# Fitting an antibody to a chagasin domain

How does an antibody cover a surface that is greasy in one place, charged in the next, and elsewhere offers little but backbone? That was the problem posed by this site on a proteinase inhibitor I42 chagasin domain-containing protein from Mesorhizobium.

Target sequence: MANERATMNFQPAIGEQIVVELPATPGAGVVWSVPPAPAGCTITQIESKPDDTGIGGTTLQRFTVSCGKPGQIQLRFELKRPWEDIVRAVQPVTIDVK

Starting antibody Fv: VH: EVQLVESGGGLIQPGGSLRLSCVVSGFTISKYLMSWIRQAPGKGLEWVSVINPEGETFYADSVKGRFTISRDSSQNTLYLQMNSLRAEDTAVYYCARLSSGFDAWGQGTLVTVSS VL: DIQMTQSPSPLSASVGDRVTITCQASQDVYILLNWYQQKPGKAPKLLIHDASSLQAGVPSRFSGSGSGTDFTFTISSLQPEDIATYYCQQSFFLPFTFGGGTKVEIK

Predicted structure:
Amino acid sequence: MANERATMNFQPAIGEQIVVELPATPGAGVVWSVPPAPAGCTITQIESKPDDTGIGGTTLQRFTVSCGKPGQIQLRFELKRPWEDIVRAVQPVTIDVK
Amino acid sequence: EVQLVESGGGLIQPGGSLRLSCVVSGFTISKYLMSWIRQAPGKGLEWVSVINPEGETFYADSVKGRFTISRDSSQNTLYLQMNSLRAEDTAVYYCARLSSGFDAWGQGTLVTVSS
Amino acid sequence: DIQMTQSPSPLSASVGDRVTITCQASQDVYILLNWYQQKPGKAPKLLIHDASSLQAGVPSRFSGSGSGTDFTFTISSLQPEDIATYYCQQSFFLPFTFGGGTKVEIK
């Protein structure tokens, strides 16, 4: 059963880019998958950075999101190994575009 | 049937080298994280090294720079090259597959580093 | 490195007792926490993966629970064949780390 994390909330303006940062261990294959972008939104995985608070082996996966229409959008990022079907955590993200 | 069979252990002097092999059947090693895990006599389990499906390798700090994990996918075999061996490397070395957990293990091969 | 602290160690119990072992991770490992049984002279055997999922072929008297940093492993009714050392292990962070082990003995 997947562990569901507390929702991250963002309130960008139309066209304003937000960055979702999630801890991962790519060497162990434990990475966050990008959800399909809703209509009017663009989601892009960008270069990961070292996790300043993590113990060695962790990085922050980074995803930019921008949306061209106002409204509330719900995204669900999934933590899993890419070659497996098991989802080990879900990170809900709510984006309230104004 | 999944089987993992380690070999190559033995008695070696400090500073020596050994190469461990793990011959695998019943699954394709390049599809999983494959790991070496060791256990010193009377002690707990210690992770040593892992190679992932993409071929990236990672090591415990205690062995980094001295040990090299590798694989030969055509022979379905995992290796651990151990150089500059020390007394504290004395242990049973297990080959293990990581899926959700380490769900398949060999029976281990003993490495003894002693003068 | 993530420290995995197991308690109790060791543990003495009678056949039929409910046995509980706890494991605390020094940082959030989500549910990537596994439990193993090891008998003398044998390789470890995976019992529980992803905190609470029972590995195929493992008796239902074994169970696990928890997420984040605090995890519990339970044997609902201890059997003589359950004499072994039990280890927790996290697989979120590299290096992977094991708890120090809990040796379960019959009194």

All structures here were computed, and every verdict on binding was a prediction from a modelled interface, never a measurement. Numbering runs sequentially along each chain. Antibody residues are marked heavy or light, and unmarked residues belong to the target.

The site included a small-residue turn at Gly27 and Ala28, a nonpolar patch around Val30 and Leu79, and a stretch presenting Arg81, Trp83, Glu84 and Arg88. Each round put mutations into the template, the best design up to that point.

## The nonpolar patch and the turn

When introduced into the starting antibody, light Y30M/F92E was predicted to impair binding severely. Light Tyr30 had rested against Arg5, Trp32, Leu79 and Ala89, and light Phe92 against Val30 and Leu79. The variant had no reliable pose, perhaps because both rings were gone and a carboxylate faced nonpolar surface.

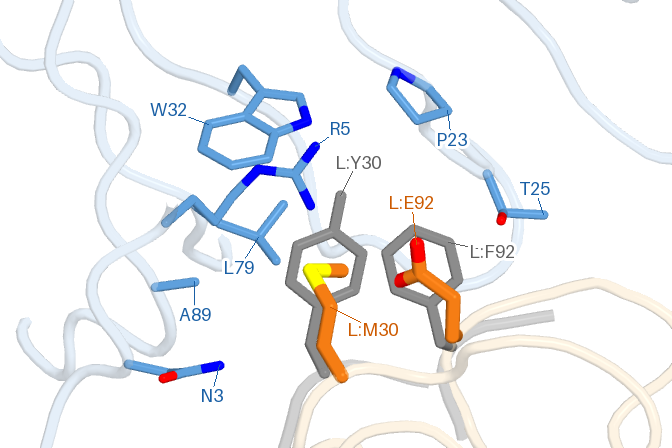
Light Y30M/F92E near Trp32, Leu79 and Ala89, with old side chains gray, new ones orange and target residues blue. These views use one predicted model apiece and draw its polar contacts as dashes; the text counts only contacts that most of the models share.

Under heavy L33F/S100E, predicted affinity went down sharply. Heavy Leu33 had touched Ala28 and Trp83, while heavy Ser100 hydrogen-bonded to Arg88. Glutamate might seem a natural partner for that arginine, but no convincing complex emerged, and the bulkier ring could equally have been responsible.

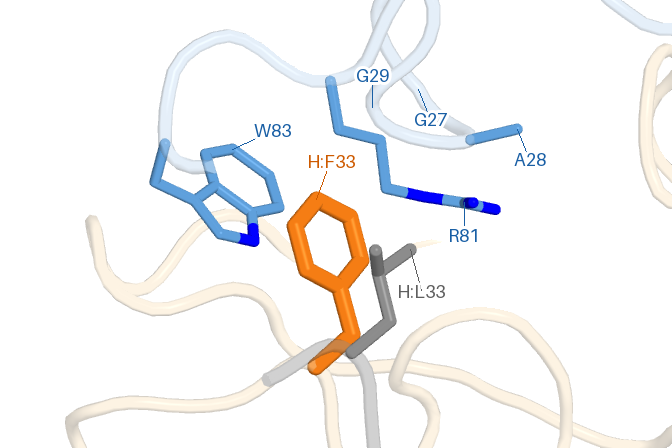
Heavy L33F near Ala28, Arg81 and Trp83.

Modelled binding by the heavy F58N/light L94T variant trailed far behind the template's. Heavy Phe58 had covered Gly27, and light Leu94 had lain across Thr25, Gly27 and Ala28. Smaller polar groups probably covered this turn poorly, though the pose was too uncertain to tell.

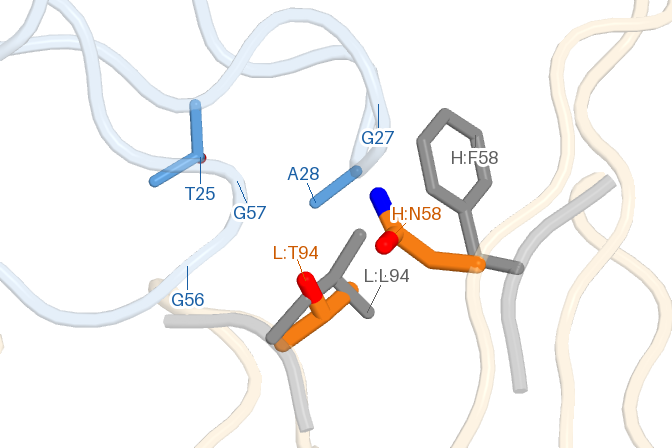
Heavy F58N/light L94T around Thr25, Gly27 and Ala28.

The antibody with heavy F58Q/S100W was predicted to underperform the template badly. It again gave up the ring over Gly27, and replaced the serine bonded to Arg88 with a bulky indole. The model could not place it with confidence.

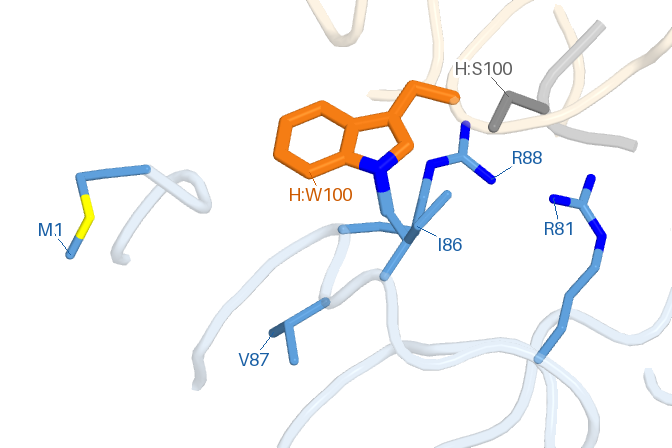
Heavy S100W near Arg81, Ile86 and Arg88.

Introducing heavy L33D/light Q27M greatly impaired computed binding. Light Gln27 had leaned on Ile55, but no trustworthy pose showed whether methionine could do likewise. A plausible cost was burying aspartate where heavy Leu33 had met Ala28 and Trp83.

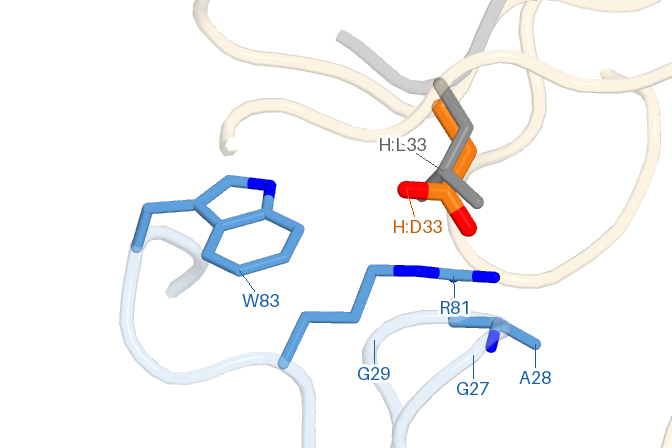
Heavy L33D near Ala28, Arg81 and Trp83.

Under light I31R/F96Y, predicted affinity fell. Light Tyr96 touched Ala28 as the phenylalanine had, but light Arg31 left the isoleucine's partner, Arg88, for Asn3, possibly through charge repulsion. Heavy Ser100 also lost its hydrogen bond to Arg88.

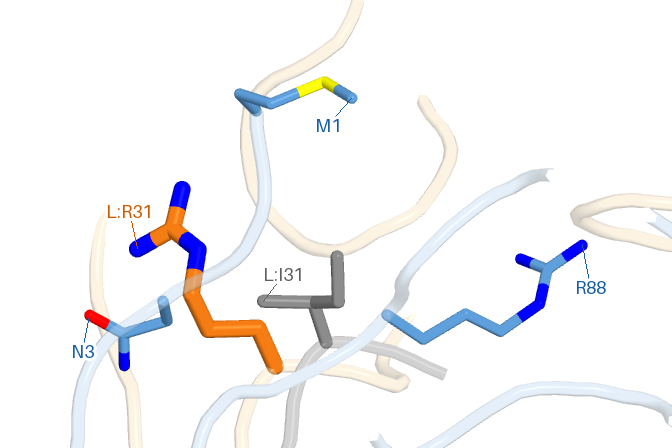
Light I31R near Asn3 and Arg88.

Predicted binding by heavy P53G/light F92N fell well short of the template's. Heavy Pro53 had sat against Trp83, and light Phe92 against Val30 and Leu79. Both mutations removed nonpolar surface, which may explain why no dependable pose was found.

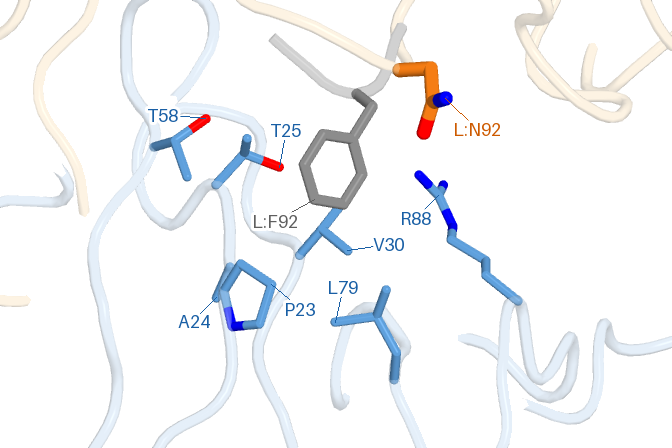
Light F92N near Thr25, Val30 and Leu79.

## The charged stretch and the light-chain loops

The antibody with heavy S99Y/S100R was predicted to outbind the template. The serines had hydrogen-bonded to Arg81 and Arg88. Now heavy Tyr99 lay against Glu84, while heavy Arg100 touched Ile86 and bonded to Glu84 through its own backbone. Light Ser91 picked up a hydrogen bond to Arg81, though light Ile2 let go of Ile55. The longer side chains seemed to reach new surface, and the pair became the template.

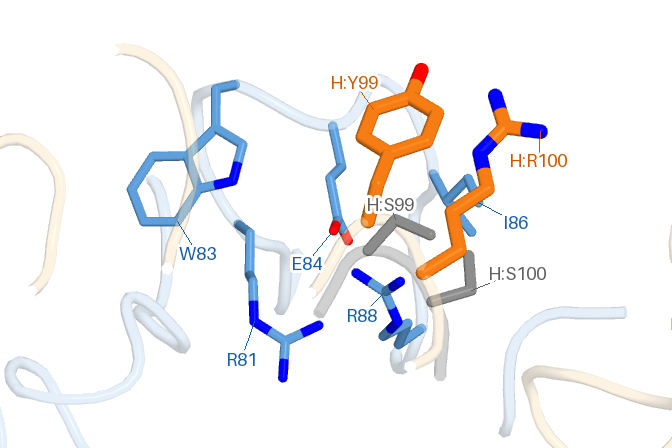
Heavy S99Y/S100R among Arg81, Glu84, Ile86 and Arg88.

When added to this template, light D50Y/L94F weakened predicted binding. Light Tyr50 still touched Arg88 and gained a hydrogen bond to Glu84, but the aspartate's salt bridge to Arg88 was gone, a likely cost. Light Phe94 kept the leucine's partners, while light Phe92 lost Ala24.

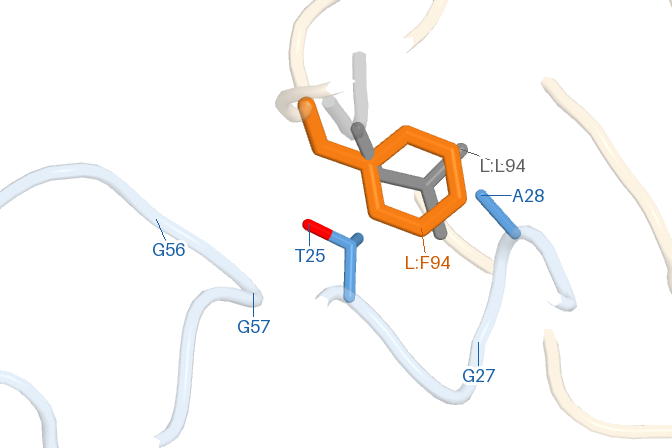
Light L94F beside Thr25, Gly27 and Ala28.

Under light F92Y/L94V, predicted affinity went up. Light Tyr92 kept the backbone hydrogen bond to Thr25 and the contact with Val30, trading Ala24 and Leu79 for packing against Thr25. Light Val94 drew back to Ala28. Nearby, light Asp50 reached Ile86 and light Asp28 lost its salt bridge to Arg5. These exchanges did not clearly explain the gain, but both mutations were carried forward.

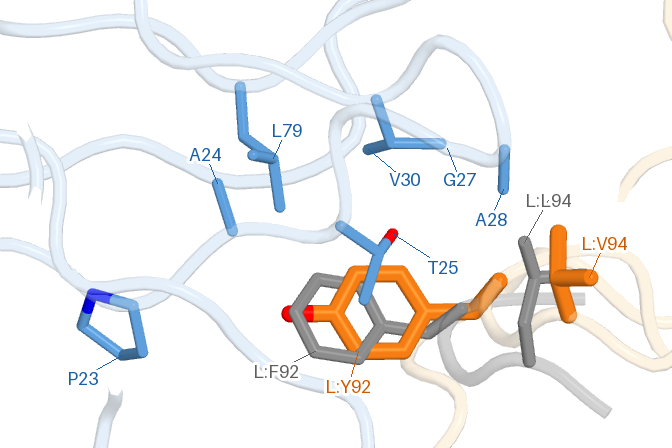
Light F92Y/L94V around Thr25, Ala28, Val30 and Leu79.

Modelled binding by the heavy P53D/light I31D variant lagged far behind the template's. Light Asp31 turned a packing contact with Arg88 into a salt bridge, while heavy Asp53 stayed against Trp83. Stripping water from a carboxylate beside that indole may have cost more than the new ion pair returned.

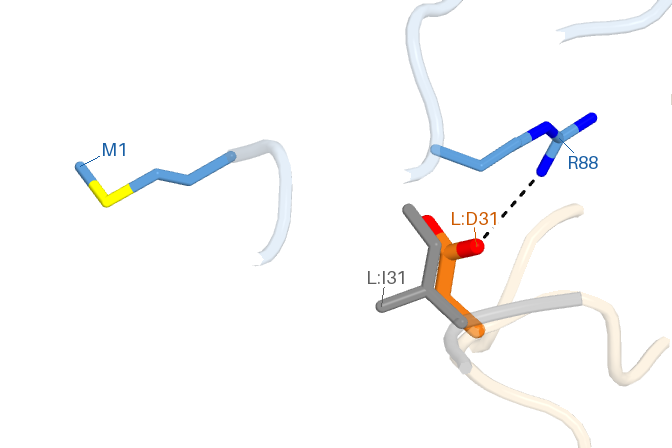
Light I31D near Met1 and Arg88.

The antibody with heavy R100S/light S91D was predicted to underperform the template by a wide margin. Heavy Ser100 retained the backbone bond to Glu84 but lost the arginine's packing against Glu84 and Ile86. Light Asp91 converted a hydrogen bond with Arg81 into a salt bridge. Once more, an added ion pair apparently could not offset the accompanying costs.

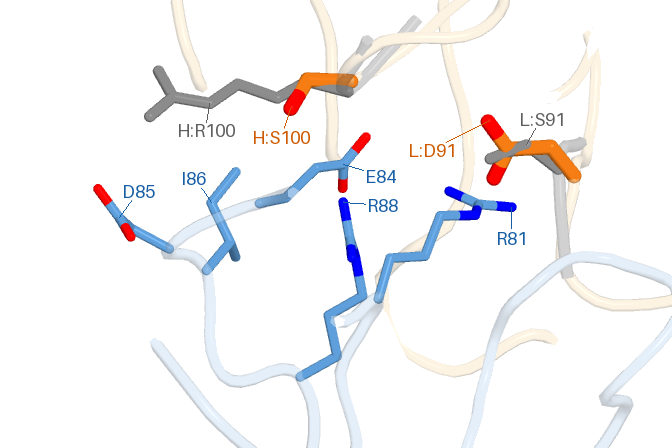
Heavy R100S/light S91D near Arg81, Glu84 and Ile86.

## Around Trp83 and back across the turn

Introducing heavy P53L/light P95S improved predicted binding. Heavy Leu53 took over the proline's contact with Trp83, perhaps fitting the indole better, while neither residue at light 95 steadily touched the target. Heavy Arg100 gained a bond to the Glu84 backbone, although heavy Tyr32 left Trp83 and light Ser91 lost a bond to Arg81. The mutations entered the template together, their contributions unresolved.

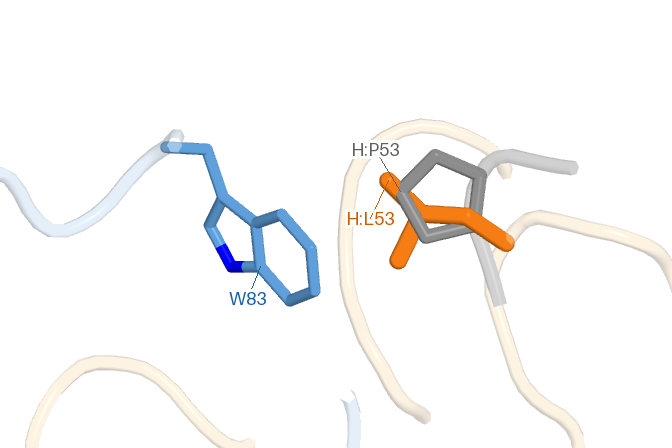
Heavy P53L beside Trp83.

Under heavy F58Y/L98Y, predicted affinity held about steady. Heavy Tyr58 covered Gly27 as before, and heavy Tyr98 settled against Arg81, which the leucine had only grazed. Heavy Leu33 exchanged Ala28 for Arg81. Gains and losses seemed to cancel, and the template stayed.

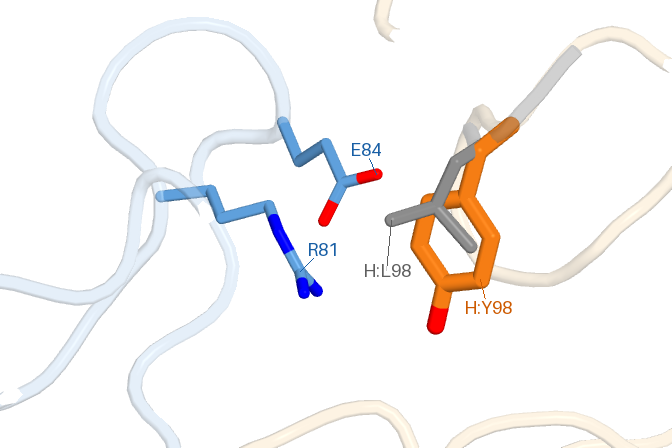
Heavy L98Y near Arg81 and Glu84.

Computed binding by light Y30F/F96V trailed the template's. Light Phe30 preserved the contacts with Leu79 and Ala89, whereas light Val96 no longer reached Ala28. That gap was the more visible explanation, though the missing hydroxyl might also have mattered.

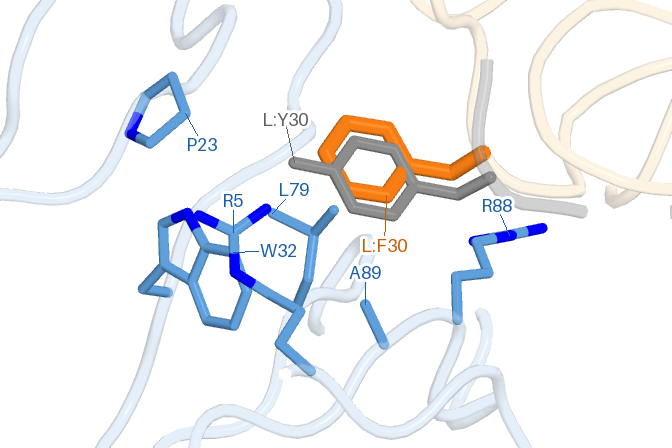
Light Y30F near Trp32, Leu79 and Ala89.

The antibody with light V94G/F96W was predicted to bind far less well than the template. Light Gly94 scarcely reached the turn that valine had covered, and light Trp96 spanned Ala28 and Arg81. The pose shifted, separating heavy Leu33 from Ala28, heavy Asn52 from Gly27 and heavy Tyr99 from Trp83. Moving bulk between these positions apparently unseated the heavy chain too.

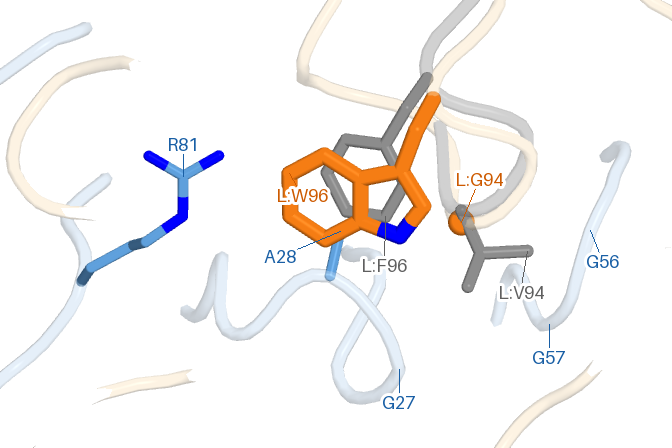
Light V94G/F96W around Gly27, Ala28 and Arg81.

When introduced into the template, heavy N52S/light Y92W strongly impaired predicted binding. Light Trp92 spread over more surface, including Ala24 and Leu79, but lacked the tyrosine's hydrogen bond to the Pro23 backbone. Heavy Ser52 lost the asparagine's bond to the Gly27 backbone, and heavy Arg100 lost its bond to the Glu84 backbone. New contacts with Trp83 and Arg81 seemingly could not replace these.

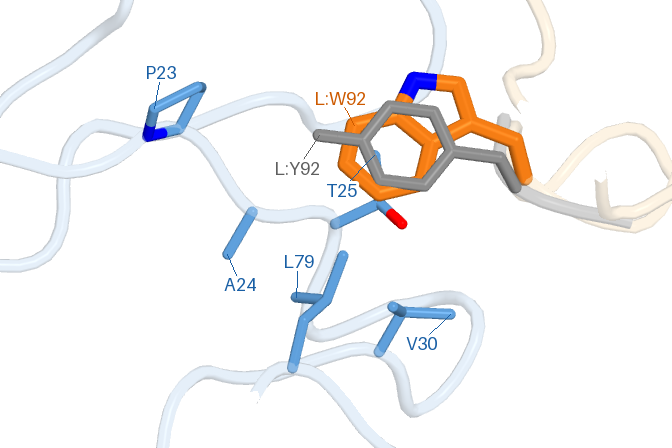
Light Y92W against Pro23, Thr25, Val30 and Leu79.

Under heavy L33N/N52A, predicted affinity dropped steeply. Heavy Ala52 had no side-chain group to bond with the Gly27 backbone, and a polar amide replaced the leucine between Ala28 and Trp83. Either could explain the absence of a credible pose.

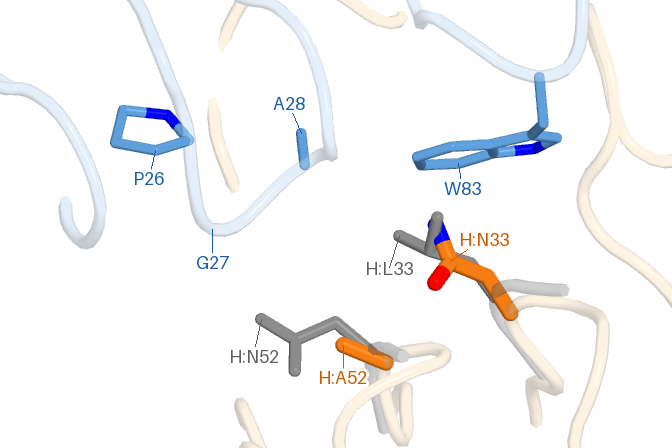
Heavy L33N/N52A, laid onto the earlier design's pose, near Gly27, Ala28 and Trp83.

## What the site asked for

The best design combined heavy P53L/S99Y/S100R with light F92Y/L94V/P95S. It had a confidently modelled interface and was predicted to bind far better than the starting antibody.

Its sequence: VH: EVQLVESGGGLIQPGGSLRLSCVVSGFTISKYLMSWIRQAPGKGLEWVSVINLEGETFYADSVKGRFTISRDSSQNTLYLQMNSLRAEDTAVYYCARLYRGFDAWGQGTLVTVSS VL: DIQMTQSPSPLSASVGDRVTITCQASQDVYILLNWYQQKPGKAPKLLIHDASSLQAGVPSRFSGSGSGTDFTFTISSLQPEDIATYYCQQSYFVSFTFGGGTKVEIK

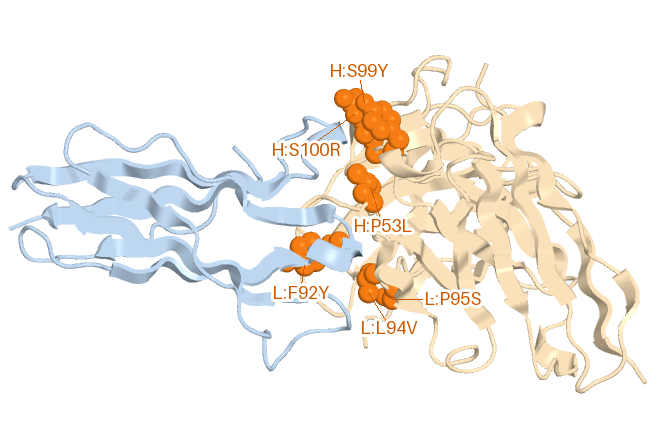
The final complex, with the target pale blue, the antibody pale orange and side chains that differ from the start as orange spheres.

Because mutations came in pairs, preferences at single positions remained inferences. At the Gly27–Ala28 turn, the predictions favored close nonpolar cover from heavy Leu33, an aromatic ring at heavy 58, light Val94 and light Phe96, with heavy Asn52 bonding to the backbone. On the neighboring patch they favored tyrosines, light Tyr30 against Leu79 and Ala89, and light Tyr92 against Val30 and bonded to Pro23 and Thr25.

Along Trp83, Glu84 and Ile86, they favored nonpolar heavy Leu53 and the long reach of heavy Tyr99 and Arg100. Arg88 was best served by light Ile31 and Leu32 packing beside the salt bridge from light Asp50.

The predictions argued against polar replacements for the nonpolar contacts, against shortening heavy Asn52, and against tryptophan at light 92, light 96 or heavy 100. They also discouraged adding acids simply because the target displayed arginines: every variant with a new carboxylate was predicted to bind far worse, even when a salt bridge formed.